# A nanobody against the Mariprofundus divalent cation tolerance protein

The target, the divalent cation tolerance protein from Mariprofundus: MLKICLIKTSINSKSAARRLAERLVETKLAACIQISKGRSVYRWQGKLEKEREYFLAIKTAPSLCERVIAQLKHDHPYDLPEITCTELDTTDNYGSWVYAEVNASIVASTQE

The starting nanobody binder, numbered sequentially along its chain: EVQLVESGGGLVQAGGSLRLSCVASGITLEDHVLAWYRQPPGNERDWVATIYKSYTNYADSVKGRFTVSRDNAKNTLYLQMNSLEPEDTATYYCWDWMAQIWGQGTLVTVSS

The two are predicted to dock like this:
Amino acid sequence: MLKICLIKTSINSKSAARRLAERLVETKLAACIQISKGRSVYRWQGKLEKEREYFLAIKTAPSLCERVIAQLKHDHPYDLPEITCTELDTTDNYGSWVYAEVNASIVASTQE
Amino acid sequence: EVQLVESGGGLVQAGGSLRLSCVASGITLEDHVLAWYRQPPGNERDWVATIYKSYTNYADSVKGRFTVSRDNAKNTLYLQMNSLEPEDTATYYCWDWMAQIWGQGTLVTVSS
């Protein structure tokens, strides 16, 4: 079993979700991003809110997780974006494909 | 100690060929995701080629000219570089995704 990083975020605009996903793939920060449409229910300033959103499931190498989070913080349109990450076990073939599709030189010198 | 050691760099005329080697010690490369990167003078490290089992992938700038391969018996990753151009001048590094290590680099200089 190999390790990958799954990063989740949400955006209320289809075009913003698509642009963010395309940028992450094109810059080789992420291998695959699944975009789905759904609903969020939450309390905000004492009120129950219901909102349609686009959810991004971002797959990358574990060593790139911090760089993806940094890019999301920079590019995300929300003041308080949901950005969560977890490490996953995956099959050797899929994990190896994820590693092969991302850029190792982006692994920051923060590994010092 | 785990190390990757590149060799085979040097000065070559445009149109010429070189074969780079990356020998591993302290780890076994079989079934690893392995890659070549290069850093032109004054620039960032750019991806060149990746190999995982029979899967290979190349940067557009080197397709058809470079071939990545490995010899598991010698625990060695290779890069065959043909039809070299002055733009190929760089320090070439090998990378092992599973071990998360770089080699020290080997300098390739292509003269016109």

All structures and binding effects described here came from computational prediction, and none was measured in a laboratory.

## 1. V33I and I101W

With V33I in CDR1 and I101W in CDR3, the binder's predicted hold was far stronger than the starting design's. Val33 had touched target Ser96, Tyr99 and Ala100; in a shifted pose, Ile33 met the hydrophobic pair Leu2 and Tyr99. Ile101 had lacked a steady partner, whereas the larger Trp101 reached target Gln111. Either change could have driven the gain, and both were carried forward.

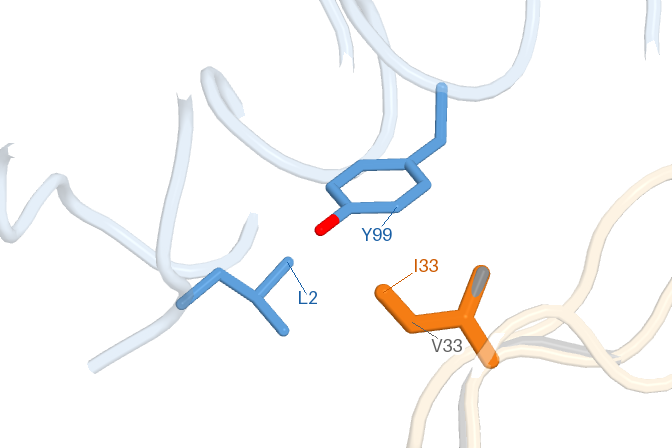
V33I beside target Leu2 and Tyr99, with the old binder overlaid on the new pose (old side chain gray, new orange, target blue). Here and below, any dashes link polar atoms that lie close in one sampled model; the description keeps to bonds found in a majority of the models.

## 2. Y52P and N57R

Predicted affinity with Y52P and N57R, both in CDR2, was severely compromised relative to the best design so far. Tyr52 had rested against target Leu2 and Asp92, and Asn57 against Ala100, but this candidate could not be placed reliably. Proline removes the aromatic ring and constrains the backbone, while arginine may have been too bulky beside Ala100.

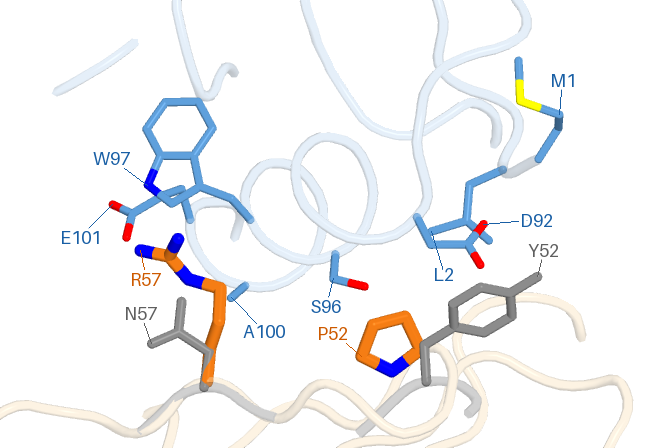
Y52P and N57R on the earlier pose, near target residues including Leu2, Asp92 and Ala100.

## 3. T56I and W97F

Judged against the best design so far, T56I with W97F conferred greatly diminished predicted binding. In CDR3, Trp97 had lain among target Ala61, Tyr99, Val102 and Ala104, a largely hydrophobic patch; Thr56 in CDR2 had no steady partner. No dependable pose emerged, so the contacts could not show whether the smaller ring or an indirect effect on CDR2 was responsible.

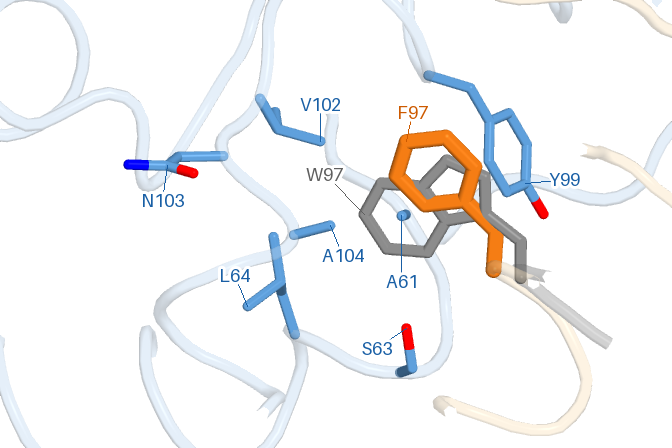
W97F on the earlier pose, near target residues including Ala61, Tyr99, Val102 and Ala104.

## 4. I33A, W97Y and Q100K

The computed outcome for I33A, W97Y and Q100K was a large loss against the best design so far. The pose became uncertain. Alanine may have fallen short of target Leu2 and Tyr99, and tyrosine would bring a hydroxyl to the hydrophobic patch. Lysine added charge where binder Gln100 had touched target Ser63 and Val107 and hydrogen-bonded through its backbone to Thr110.

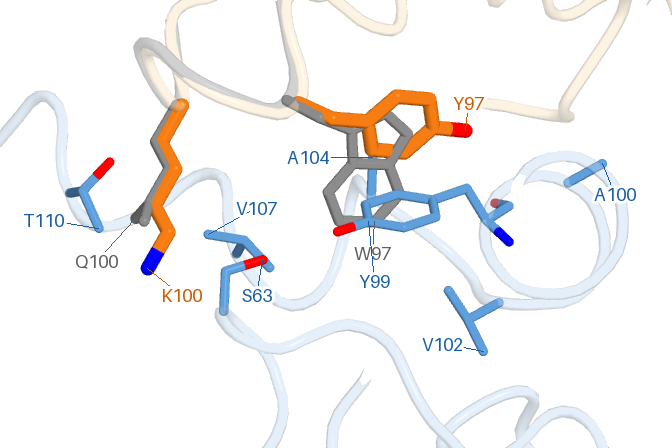
W97Y and Q100K on the earlier pose, near target residues including Ser63, Tyr99 and Thr110.

## 5. W97Y, Q100E and W101I

Modelled binding with W97Y, Q100E and W101I trailed far behind the best design so far. No convincing pose was found for these CDR3 changes, which removed the ring that met target Gln111. Both charges at binder position 100 had now accompanied losses, but the shared W97Y could have explained both.

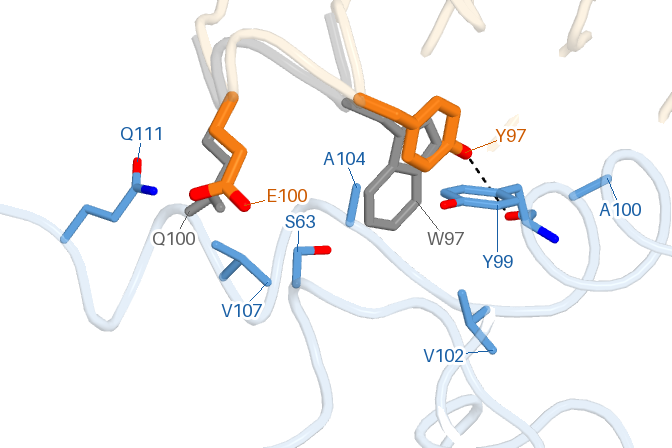
W97Y and Q100E near target residues including Ser63, Tyr99 and Gln111.

## 6. I33A and M98V

With I33A and M98V, the binder's expected hold was far weaker than that of the best design so far. Its placement was unresolved. Since binder Met98 had made no steady contact, trimming Ile33 away from target Leu2 and Tyr99 seemed the simpler explanation, although a branched valine could also have reshaped CDR3.

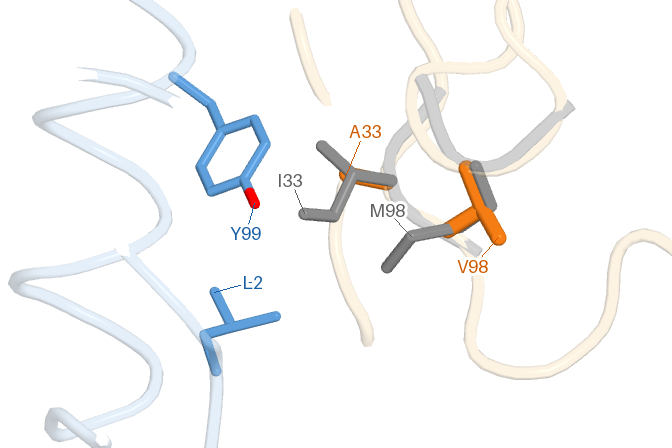
I33A and M98V on the earlier pose, beside target Leu2 and Tyr99.

## 7. I33V, W97F and M98Q

Predicted affinity with I33V, W97F and M98Q improved, making this candidate the best design so far. Val33 still reached target Leu2 and Tyr99, and Phe97 retained tryptophan's hydrophobic partners. Unlike methionine, Gln98 offered an amide, and it hydrogen-bonded to target Tyr99. Binder Tyr37 and Tyr55 also gained contact with target Ser105 and Ser96, respectively.

The new hydrogen bond plausibly helped, though no change was isolated. W97F had also appeared in candidate 3, a reminder that a grouped loss does not condemn each change. All three were carried forward alongside Trp101.

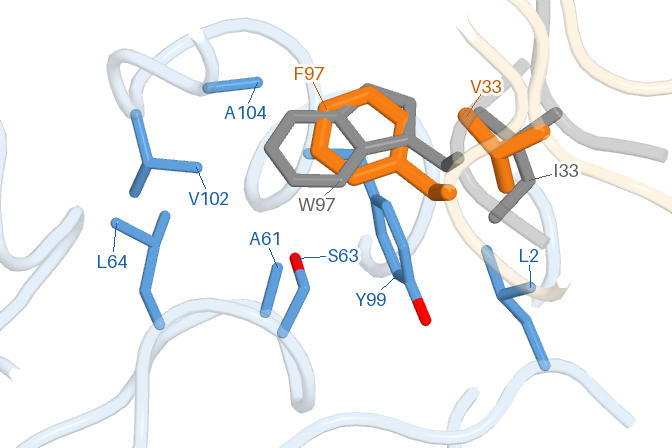
W97F and I33V near target residues including Leu2, Ala61, Tyr99 and Val102.

## 8. K53Y and W95F

Judged against candidate 7, K53Y with W95F greatly diminished predicted binding. In CDR2, Lys53 had formed a salt bridge with target Asp92, which neutral tyrosine cannot reproduce. In CDR3, Trp95 had spanned target Ala104 and Val107, perhaps too wide a reach for phenylalanine. No reliable pose was available to check either idea.

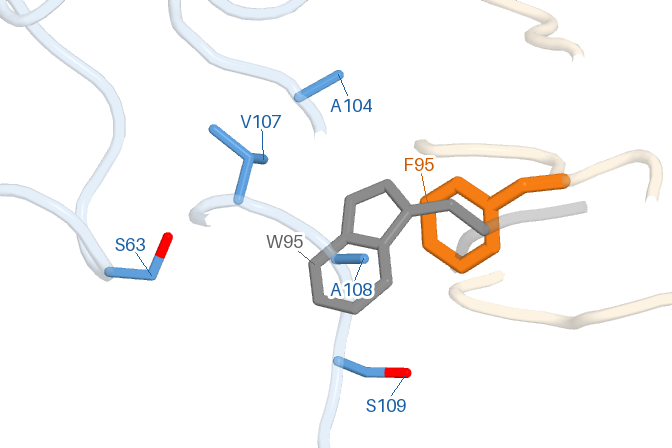
W95F near target residues including Ala104 and Val107.

## 9. K53R and Y55M

The modelled outcome for K53R and Y55M was a large loss against the best design so far. Arg53 kept the salt bridge to target Asp92, and Met55 kept tyrosine's contacts with Asp92, Asn93 and Ser96. However, the pose shifted, and framework Tyr37 traded target Ala104 and Ser105 for Asn103 and Ile106. The cost may therefore have arisen away from the changed residues.

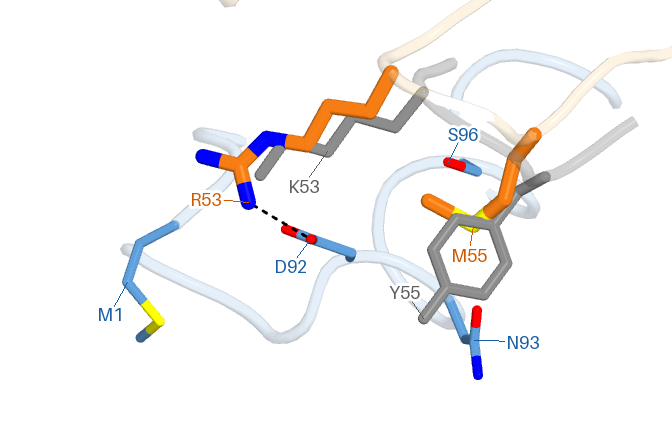
Y55M and K53R beside target Met1, Asp92, Asn93 and Ser96.

## 10. Y55E and W95T

Predicted binding with Y55E and W95T fell far short of the best design so far. The candidate had no trustworthy placement. Glutamate would put negative charge where Tyr55 had met target Asp92, inviting repulsion, while threonine was probably too small to replace Trp95 against target Ala104 and Val107.

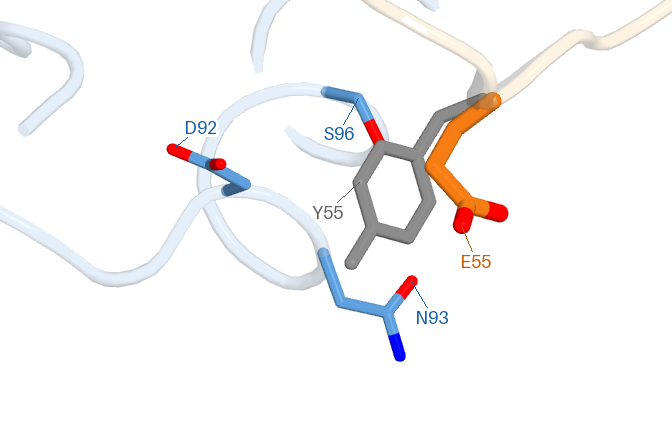
Y55E on the earlier pose, beside target Asp92, Asn93 and Ser96.

## 11. T50V and F97L

With T50V and F97L, the computed hold was much weaker than that of the best design so far. The binding geometry was uncertain. Thr50 in CDR2 had touched target Ala100, and valine kept its size but lacked its hydroxyl. Leucine remained hydrophobic but may have fitted the patch around target Tyr99 less well than a flat ring.

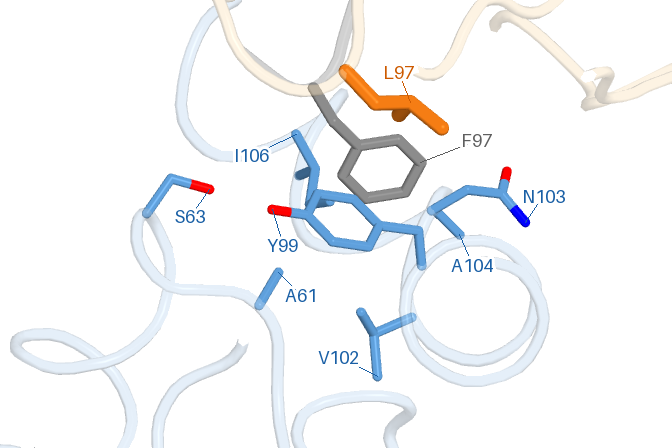
F97L near target residues including Ala61, Tyr99, Val102 and Ala104.

## 12. Y52H and Q100N

Expected affinity with Y52H and Q100N dropped sharply from the best design so far. Tyr52 had touched target Leu2 and Ser96 and hydrogen-bonded to Asp92. Gln100 had met target Ser63 and paired backbone to backbone with Thr110. Both replacements were shorter and may have lost reach, but the pose was too doubtful to tell.

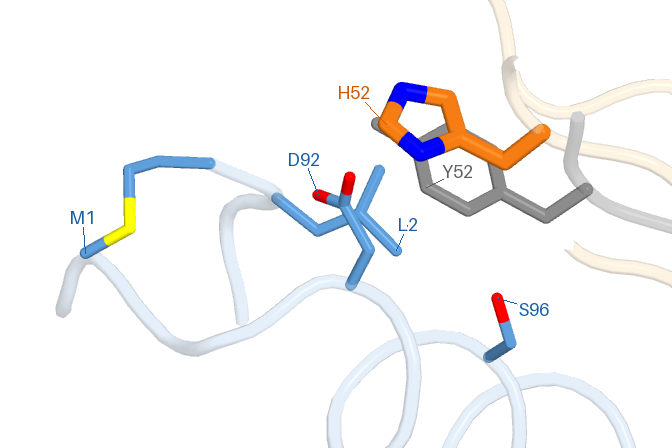
Y52H beside target Met1, Leu2, Asp92 and Ser96.

## 13. V33A, Q98V and W101I

Compared with the best design so far, V33A, Q98V and W101I conferred much poorer predicted binding. No clear pose emerged. Alanine offered less surface to target Leu2 and Tyr99, and valine's side chain could not replace the hydrogen bond to Tyr99. Isoleucine also lacked the broad ring that had lain along target Ser109, Thr110 and Gln111.

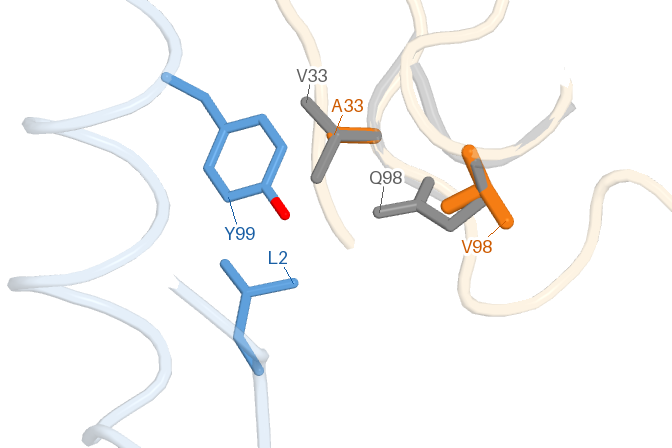
Q98V and V33A on the earlier pose, beside target Leu2 and Tyr99.

## 14. Q98D, Q100E and W101I

The predicted outcome for Q98D, Q100E and W101I was a heavy loss against the best design so far. In a shifted pose, Asp98 lost the hydrogen bond to target Tyr99, Glu100 kept Ser63 but lost Thr110, and Ile101 found no steady partner. Binder Tyr52 also lost its hydrogen bond to target Asp92. Loosening CDR3 may thus have unsettled the wider interface.

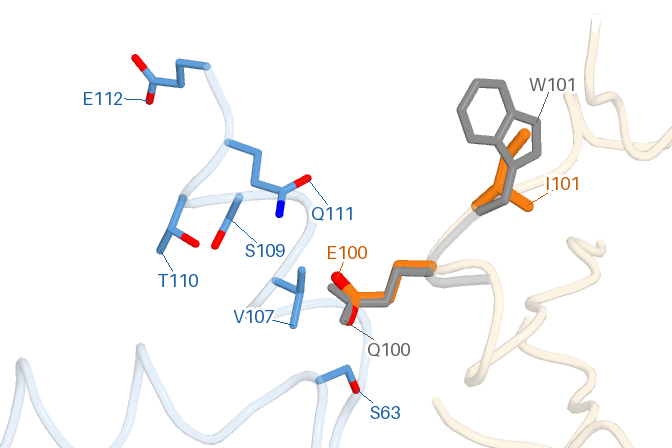
Q100E and W101I near target residues including Ser63, Thr110 and Gln111.

## 15. Y55H and F97Y

Computed binding with Y55H and F97Y lagged far behind the best design so far. The candidate could not be positioned with confidence. Histidine offered a smaller ring to target Asp92, Asn93 and Ser96. Tyrosine at binder position 97 again accompanied a loss, suggesting that its hydroxyl suited the hydrophobic patch poorly.

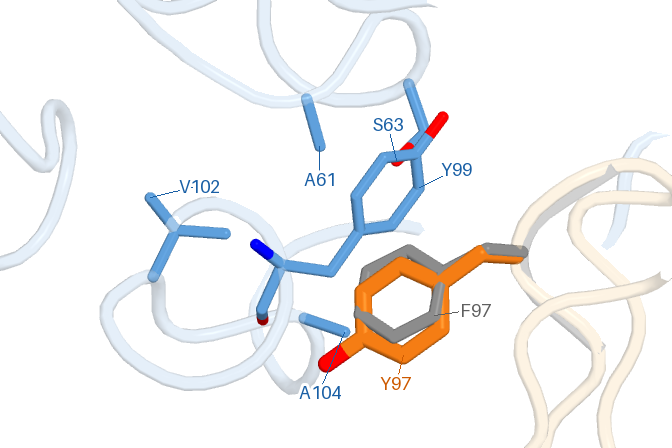
F97Y on the earlier pose, beside target Ala61, Ser63, Tyr99, Val102 and Ala104.

## 16. K53R and Y55F

With K53R and Y55F, the modelled hold was far weaker than that of the best design so far. Arg53 kept the salt bridge but no longer nestled against target Asp92, and Phe55 retained Asp92 and Asn93 but lost Ser96. These modest differences did not fully explain so large a drop; K53R, shared with candidate 9, remained a suspect.

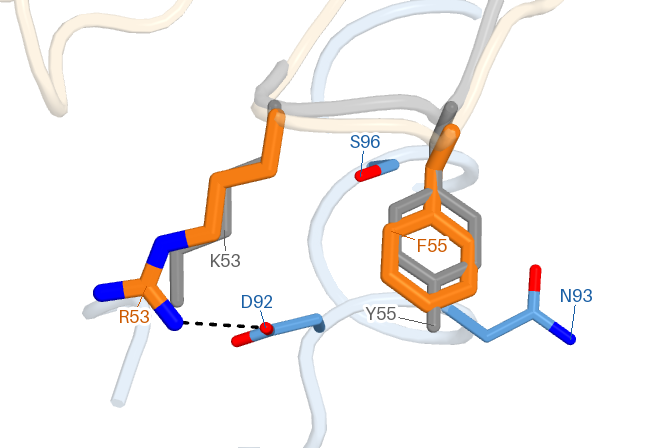
Y55F and K53R beside target Asp92, Asn93 and Ser96.

## 17. F97L and A99G

Predicted affinity with F97L and A99G was badly compromised relative to the best design so far. The pose was unresolved. Leucine again removed the ring facing the hydrophobic patch. Binder Ala99 had hydrogen-bonded to target Thr110 through its backbone; glycine could do likewise, but may have made CDR3 too flexible.

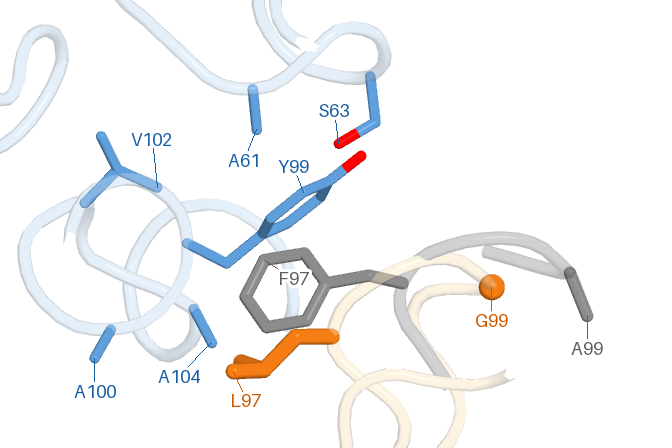
F97L and A99G near target residues including Ala61, Tyr99 and Val102.

## The resulting design and what the target favors

Candidate 7 was the best overall: EVQLVESGGGLVQAGGSLRLSCVASGITLEDHVLAWYRQPPGNERDWVATIYKSYTNYADSVKGRFTVSRDNAKNTLYLQMNSLEPEDTATYYCWDFQAQWWGQGTLVTVSS

It differed from the start by W97F, M98Q and I101W and was predicted to bind far better, with moderate confidence in its interface.

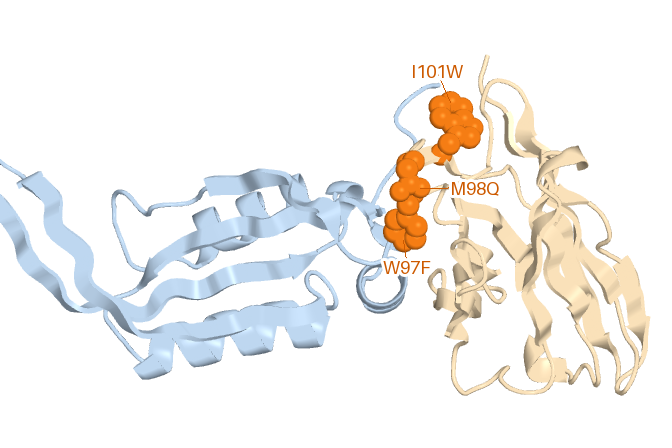
The final complex, with the target pale blue, the binder pale orange and side chains differing from the start as orange spheres.

The predictions favored a hydrophobic aromatic ring at binder position 97, facing target Ala61, Tyr99, Val102 and Ala104. Around target Tyr99, they favored valine or isoleucine at binder position 33 and a hydrogen-bonding glutamine at 98. Along the target's C-terminal stretch, they favored broad rings at binder Tyr37, Trp95, Trp101 and Trp102, with Ala99 and Gln100 supplying backbone hydrogen bonds. Around target Asp92, they favored binder Tyr52, Tyr55 and the positive Lys53.

Because changes always came in groups, the cautions are tentative. The predictions disfavored alanine at binder position 33, leucine or tyrosine at 97, charge at 100, smaller side chains at 95 and 101, and even conservative replacements in the CDR2 cluster facing target Asp92.